A tryptophan near the N-terminus of olive glutathione-specific gamma-glutamylcyclotransferase (Olea europaea subsp. europaea) was the landmark of this binding site, which also took in a hydrophobic helical surface and several charged side chains. The binder was a 94-residue miniprotein. All structures and outcomes here came from computation, and none was checked by experiment.

Target sequence: MAMWVFGYGSLIWKAGFHFDDRLVGFIKDYRRVFYQGSTDHRGTPEYPGRTVTLEPAEGEVCWGVAYKIIRKEDQEAALEHLEVREKQYDMKAYLDFFTEPTATTPAISNVLVYIASADKKLNKNYLGPASFEEIAELFTQKAPQDQTGIIFLNLKLHLFK

Starting binder: LKIDPNKGKISLEEAIDFLLEAFEEDVETFIIMAEVHLGGISEELKKRIEENPEKYKKKPLEDYIIKHSMNPEDVENGVISYKELILLTIAFMQ

This is the structural model for those sequences.
């Protein structure tokens, strides 16, 4: 039986494991938020960066990618990879996945989703809500040597060619 | 130099050009990211992007800015702030 994994952040474009197919679609009743902290790649312990997680949001949808993994060996390798990559994402959920906005029947049942919970006892890297201005300032000020800082530098170079 | 990057706004045209240049992945990956952030795109547009990426990638990027901007008055006036563009660029790539 094939395993399906849902990506809603960097997993959308960097799977890091073998997959046999991928579909673009959405899960229901969740929204993508920048409430998860990152202390090494996108920030420091003193000034943590922010990365995506999901929070429950009745009536909303979260678009992403579902990866199909057919062979058991490939499923085991993908799970091993994901457990390392997503170890700070303490929840695993199995959700319905849809490809048509008006559909009431899921295209895929039981897609695996990694979620960083909003419970600081279980997830010590959860930062919680912040204003748009606060998040924007974090990404524009003193970006560390990571992808965020490279994007900021490239924007400056583009504007001053 | 067109804008003070610390305090300025740039035209949507410049913002779209920056997003287009910042996204270095192949055409297939671009189409997936556009679908994710727009909630789907038409099969006709996918074909056009595959056939002429430089011309047809700009529309999905414009739609992305319009859909996700927190400052609709700016977008209505054809501009976006430097800080908002950085946030939207990072969000597009996540």
């Amino acid at each position: 039986m094939a395993m399906w994994v849902f990506g809603y952040g960097s997993l959308i474009w960097k799977a890091g494991f073998h997959f046999d197919d991928r579909l673009v679609g959405f899960i229901k009743d969740y929204r993508r938020v920048f409430y998860q902290g990152s202390t090494d790649h996108r920030g420091t312990p003193e000034y943590p960066g922010r990365t995506v997680t999901l929070e429950p949001a009745e009536g909303e949808v979260c678009w992403g990618v579902a990866y199909k993994i057919i062979r058991k060996e490939d499923q085991e390798a993908a799970l091993e990879h994901l457990e390392v990559r997503e170890k700070q994402y303490d929840m695993k959920a199995y959700l319905d996945f849809f490809t048509e906005p008006t559909a009431t029947t899921p295209a895929i049942s039981n897609v695996l989703v990694y979620i960083a919970s909003a419970d600081k006892k279980l997830n010590k890297n959860y930062l919680g809500p912040a204003s748009f201005e606060e998040i924007a300032e974090l990404f524009t000020q003193k970006a560390p040597q990571d992808q965020t800082g490279i994007i900021f530098l490239n924007l400056k170079l583009h504007l001053f060619k | 130099l067109k804008i003070d990057p610390n305090k300025g706004k740039i035209s949507l045209e410049e913002a779209i050009d920056f997003l287009l240049e910042a996204f270095e992945e192949d055409v297939e990956t671009f189409i997936i990211m556009a679908e994710v952030h727009l909630g789907g795109i038409s099969e006709e547009l996918k074909k056009r992007i595959e056939e002429n990426p430089e011309k047809y990638k700009k529309k999905p990027l414009e739609d992305y800015i319009i859909k996700h901007s927190m400052n609709p008055e700016d977008v209505e006036n054809g501009v976006i702030s430097y800080k908002e563009l950085i946030l939207l660029t990072i969000a597009f790539m996540q």

In the starting model, the binder's second helix lay against target Ile12, Trp13, Arg22, Val24 and Trp63. Its first helix met the target's C-terminal stretch, and its sixth covered target Phe132, Phe139 and Leu155. Each step was applied to the working design, meaning the best one found up to that point.

Step 1 combined Pro5→Ala with Asp17→Val, and predicted binding was much weaker. Binder Pro5 had made no consistent contact, and Asp17 had only grazed target His158. The variant could not be placed reliably, and those sparse contacts did not explain why. Both replacements were dropped.

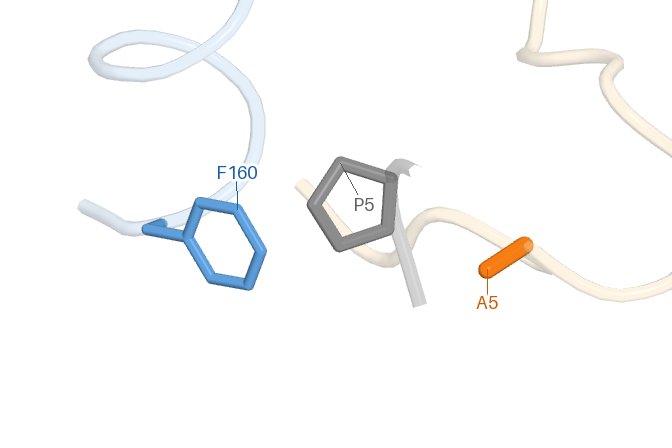
Pro5→Ala near target Phe160, overlaid on the earlier pose, with the old side chain gray, the new one orange and the target's residues blue. These views use one predicted model apiece and draw its polar contacts as dashes; the description keeps to bonds found in a majority of the models.

Step 2, Ala22→Leu, was expected to enhance affinity. Alanine at this position in the binder's first helix had no lasting partner, whereas leucine rested against target Lys156. The longer side chain probably reached the hydrocarbon portion of the lysine, which can serve as a nonpolar surface. Leu22 entered the working design.

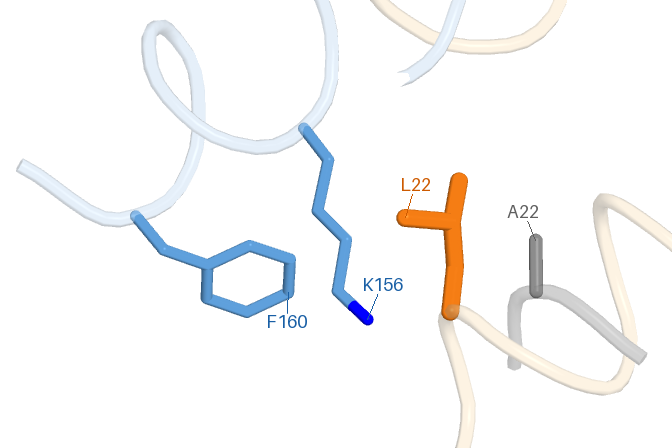
Ala22→Leu beside target Lys156 and Phe160.

With Glu28→Pro in step 3, the design was far less likely to bind, by the model. Glu28, in the binder's second helix, had formed a salt bridge with target Arg22, and the variant had no dependable binding position. Proline lacks both the charge and a backbone NH, so it may have disturbed the helix as well as removing the ion pair. Glutamate stayed.

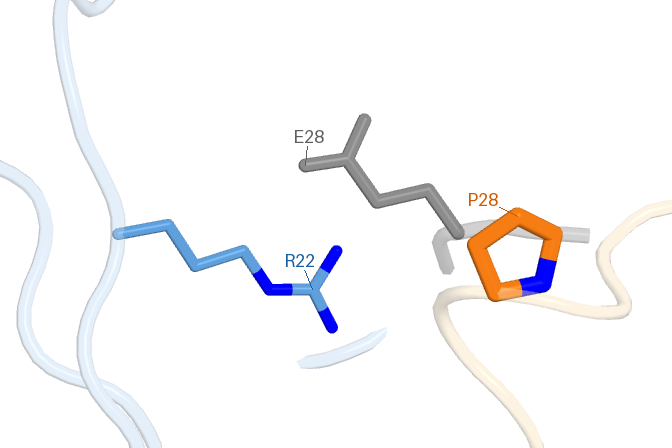
Glu28→Pro with target Arg22.

Step 4 tried Glu28→Gln, and predicted binding was weaker. Glutamine is about the size of glutamate but neutral, and it held no stable contact with target Arg22. New contacts from binder Pro5 to target Ile151 and binder Leu22 to target Phe160 apparently did not make up for the salt bridge, and the replacement was discarded.

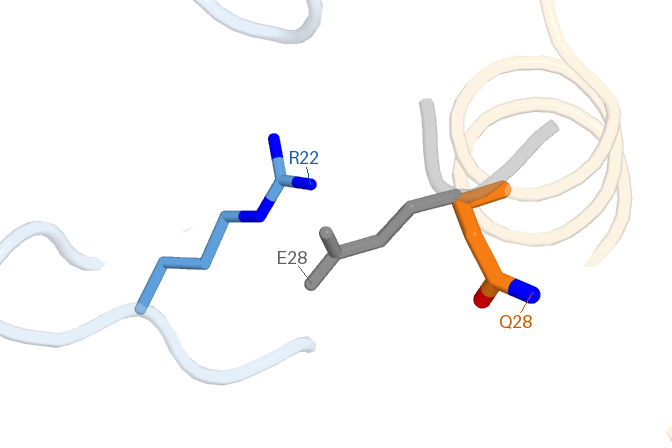
Glu28→Gln with target Arg22.

Leu22→Trp, in step 5, was expected to reduce affinity. Leucine had leaned on target Lys156, while the tryptophan variant gave no trustworthy arrangement. Since leucine had also beaten alanine, the position seemed to suit a medium-sized side chain, with the indole ring perhaps too bulky. Leu22 remained.

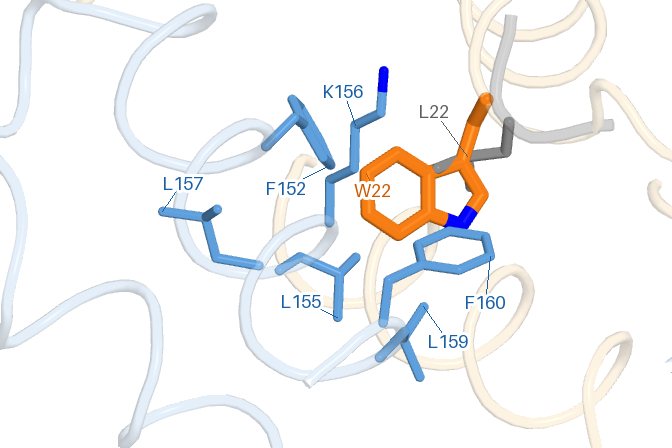
Leu22→Trp overlaid on the earlier pose, among target Phe152, Leu155, Lys156 and Phe160.

Step 6 introduced Glu35→Met, which left predicted binding much weaker. Glu35, in the binder's second helix, had lain against target Val24, and the model could not settle on a placement for the variant. Methionine would ordinarily suit a valine neighbor, so that contact offered no explanation. The replacement was not kept.

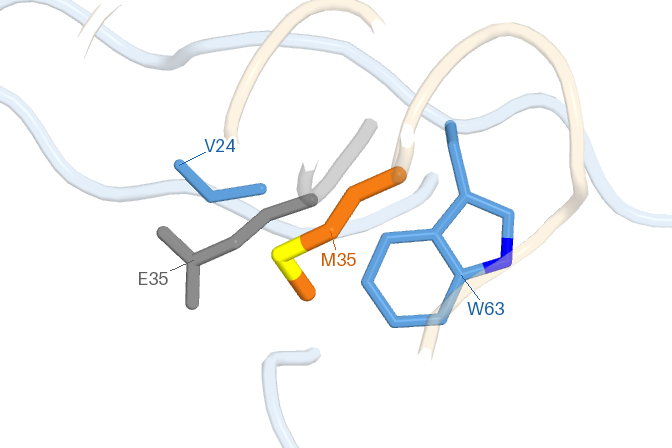
Glu35→Met near target Val24 and Trp63.

Step 7 brought together Ile86→Trp, Leu87→Tyr and Gln94→Tyr, and predicted binding was about the same. In the binder's sixth helix, Ile86 had touched target Leu155. Tryptophan added target Ala136, Phe139, Thr140 and Phe152, with a hydrogen bond to the Ala136 backbone. Binder Tyr87 kept leucine's contact with target Phe132 and exchanged Ala136 for Ile135.

At the binder's C-terminus, Tyr94 retained target Phe34 and the hydrogen bond to Arg42, gained Ser10 and Trp13, and gave up a hydrogen bond to the Arg50 backbone. Binder Met93 no longer rested on target Trp13. The larger rings reached more of the target without a net benefit, so the working design was unchanged.

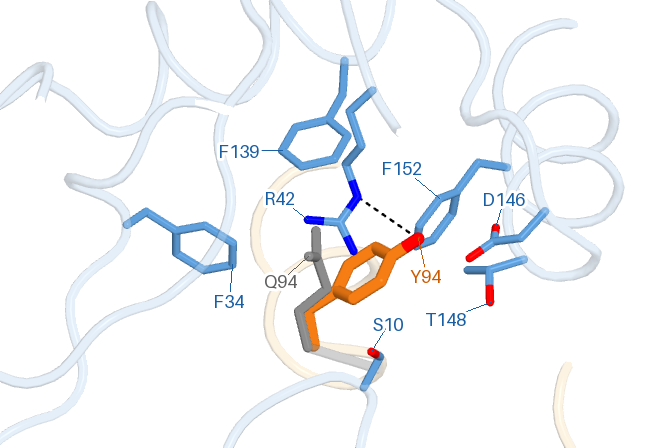
Gln94→Tyr with target residues including Ser10, Phe34 and Arg42.

After Gln94→Glu in step 8, the model rated binding far less likely. The binder's terminal glutamine had touched target Phe34 and hydrogen-bonded to Arg42 and the Arg50 backbone, but the variant had no reliable placement. An acid might look attractive beside arginine, yet glutamate's side chain cannot donate a hydrogen bond as glutamine's and tyrosine's can. That loss, or the cost of partly burying a charge, may have been responsible. Gln94 was retained.

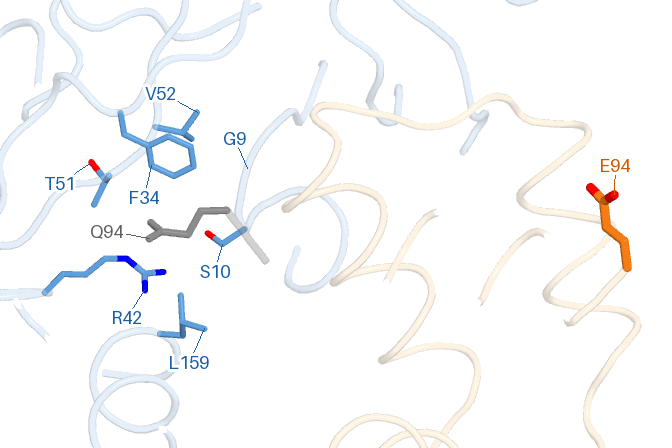
Gln94→Glu overlaid on the earlier pose, near target Ser10, Phe34 and Arg42.

Step 9 tested Glu28→Asn, and predicted binding was weaker. The salt bridge to target Arg22 disappeared, and the shorter, neutral side chain found no regular partner. Together with the glutamine and proline results, this suggested that the negative charge mattered. The working design kept Glu28.

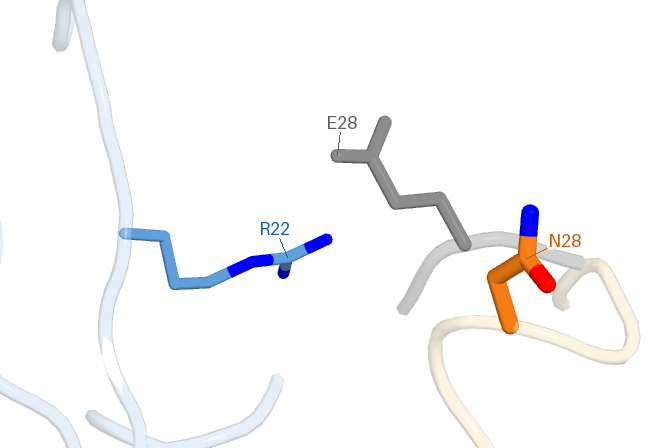
Glu28→Asn with target Arg22.

In step 10, Phe18→Arg, Glu35→Ser and Ala91→Glu left expected affinity essentially unchanged. Position 18, in the binder's first helix, switched from target Leu155 to Phe152. Binder Ser35 still met target Val24, and Glu91 in the sixth helix lay against target Phe34, which alanine had only brushed.

Binder Leu22 gained target Leu155, but binder Lys83 lost its salt bridge to target Glu137, and binder Met93 and Gln94 lost their packing against target Trp13 and Arg42, respectively. Gains and losses may have cancelled, and position 35 seemed not to require a charge in this combination. None of the replacements was carried forward.

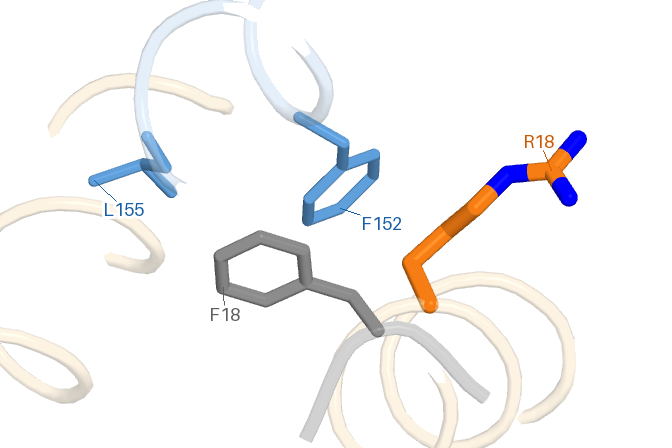
Phe18→Arg beside target Phe152 and Leu155.

Gly39→Glu, in step 11, made the design more likely to bind, by the model. Glycine in the loop after the binder's second helix had scarcely reached target Trp63, whereas glutamate lay against it. No salt bridge appeared, so the benefit plausibly came from giving the indole ring a side chain to rest on. Glu39 joined the working design.

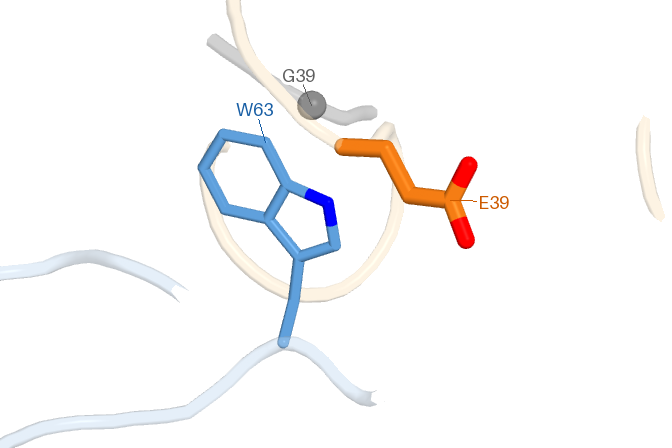
Gly39→Glu beside target Trp63.

Step 12, Glu21→Val, was expected to reduce affinity sharply. Glu21, in the binder's first helix, had packed against and hydrogen-bonded to target His158 and formed a salt bridge with Lys161. Short, nonpolar valine kept none of this. The binder shifted, and its Pro5, Tyr82 and Gln94 lost packing against target Phe152, Leu155 and Arg42, respectively. Glu21 had probably helped hold that orientation, and it stayed.

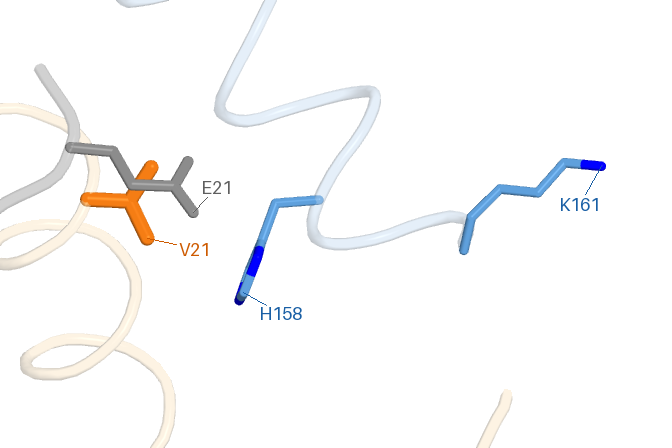
Glu21→Val near target His158 and Lys161.

Step 13 made the replacement Lys83→Met, with little change in predicted binding. By then, this lysine in the binder's sixth helix was lying against target Ala136 and Phe139. Methionine kept both and added Phe132, while binder Gln94 gained a backbone hydrogen bond with target Gly9. Either long side chain could apparently supply the packing, and Lys83 remained.

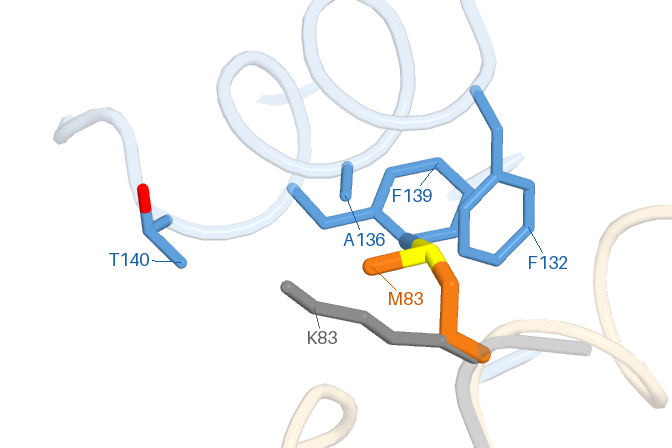
Lys83→Met among target Phe132, Ala136, Phe139 and Thr140.

Step 14 paired Tyr82→Gln with Leu87→Gly, and predicted binding was stronger. Both positions in the binder's sixth helix gave up contacts. Tyr82 had touched target Leu155 and Leu159, while glutamine had no steady partner. Leu87 had covered target Phe132, Ile135, Ala136 and Phe139, while glycine only skimmed Phe132 and Ala136.

The binder moved, bringing its Phe18 and Leu22 onto target Phe152 and its Leu22 onto target Lys156. Binder Phe18 left target Asn154 and His158, and binder Pro5 left target Phe152. Removing bulk may have allowed a better overall seating, though neither replacement could be credited alone. Both were adopted.

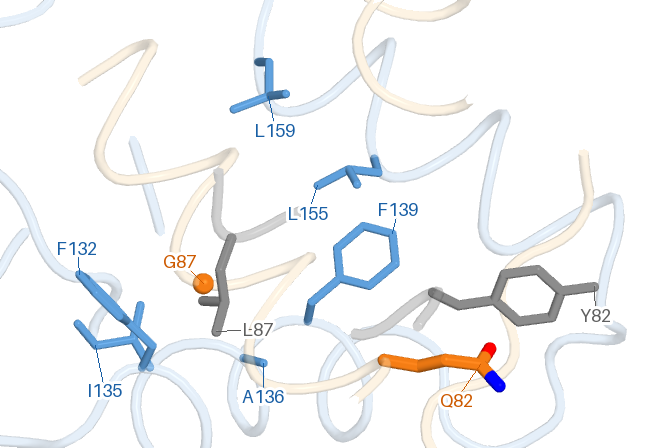
Tyr82→Gln and Leu87→Gly with target Phe132, Ala136, Phe139, Leu155 and Leu159.

In step 15, Ile3→Leu, Pro60→Val and Met70→Glu were together expected to enhance affinity. Binder loop position 3 only brushed target Thr148 and Ile151 before and after, and position 60 in the fourth helix remained without a partner. Binder Glu70, also in a loop, kept methionine's contacts with target Ser131 and Phe132 and added a hydrogen bond to the Phe132 backbone. Binder Glu84 lost contact with target Glu133. A carboxylate suits the exposed NH groups at the start of a helix, where target Phe132 sat, so the new bond was a plausible contributor, although it was never isolated. All three replacements were kept.

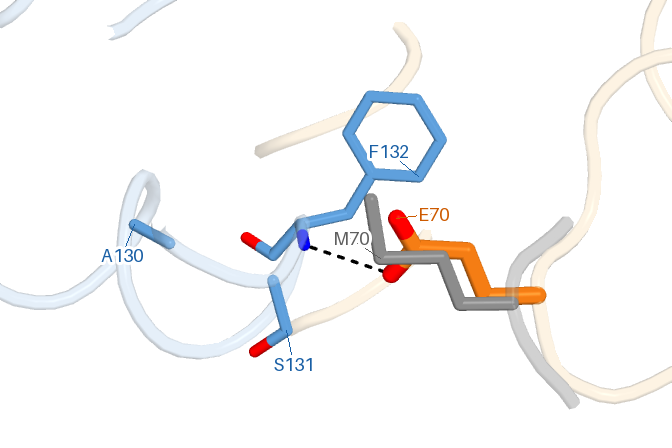
Met70→Glu beside target Ala130, Ser131 and Phe132.

The resulting design was the best overall, with much stronger predicted binding than the start. It carried Ile3→Leu, Ala22→Leu, Gly39→Glu, Pro60→Val, Met70→Glu, Tyr82→Gln and Leu87→Gly, and its interface was modelled with confidence.

Final binder: LKLDPNKGKISLEEAIDFLLELFEEDVETFIIMAEVHLEGISEELKKRIEENPEKYKKKVLEDYIIKHSENPEDVENGVISQKELIGLTIAFMQ

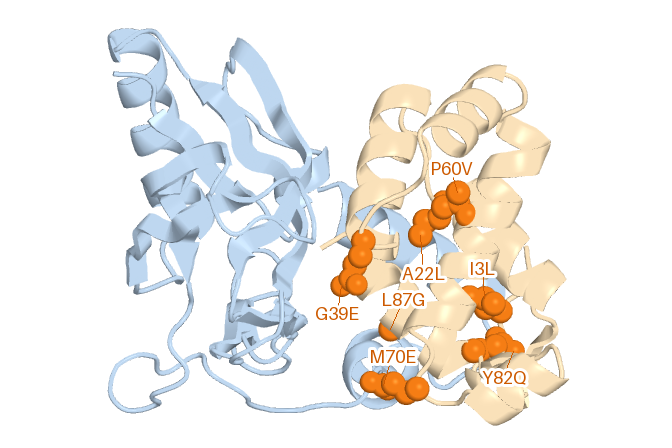
The whole final complex, with the target pale blue, the binder pale orange and side chains that differ from the start as orange spheres.

Overall, the predictions favored a hydrophobic center with polar contacts around it. Binder Phe18 and Leu22 covered target Phe152 and Leu155, while binder Ile86 and Ile90 met target Phe139 and Leu155. Binder Met33, Val36 and Met93 supplied nonpolar surface around target Ile12 and Trp13. Glutamate was favored at binder position 28 for target Arg22, at 39 for target Trp63 and, less certainly, at 70 for the target Phe132 backbone. It also beat valine at 21, although its partner had become target Phe152 by the end. A neutral hydrogen-bonding side chain suited position 94, beside target Arg42.

The choices to avoid, by the model, were an uncharged residue at binder position 28, valine at 21, tryptophan at 22, methionine at 35, glutamate at 94, and alanine at 5 combined with valine at 17. On the sixth helix, a combination adding aromatic bulk brought no predicted gain, whereas smaller side chains at 82 and 87 were favored as a pair.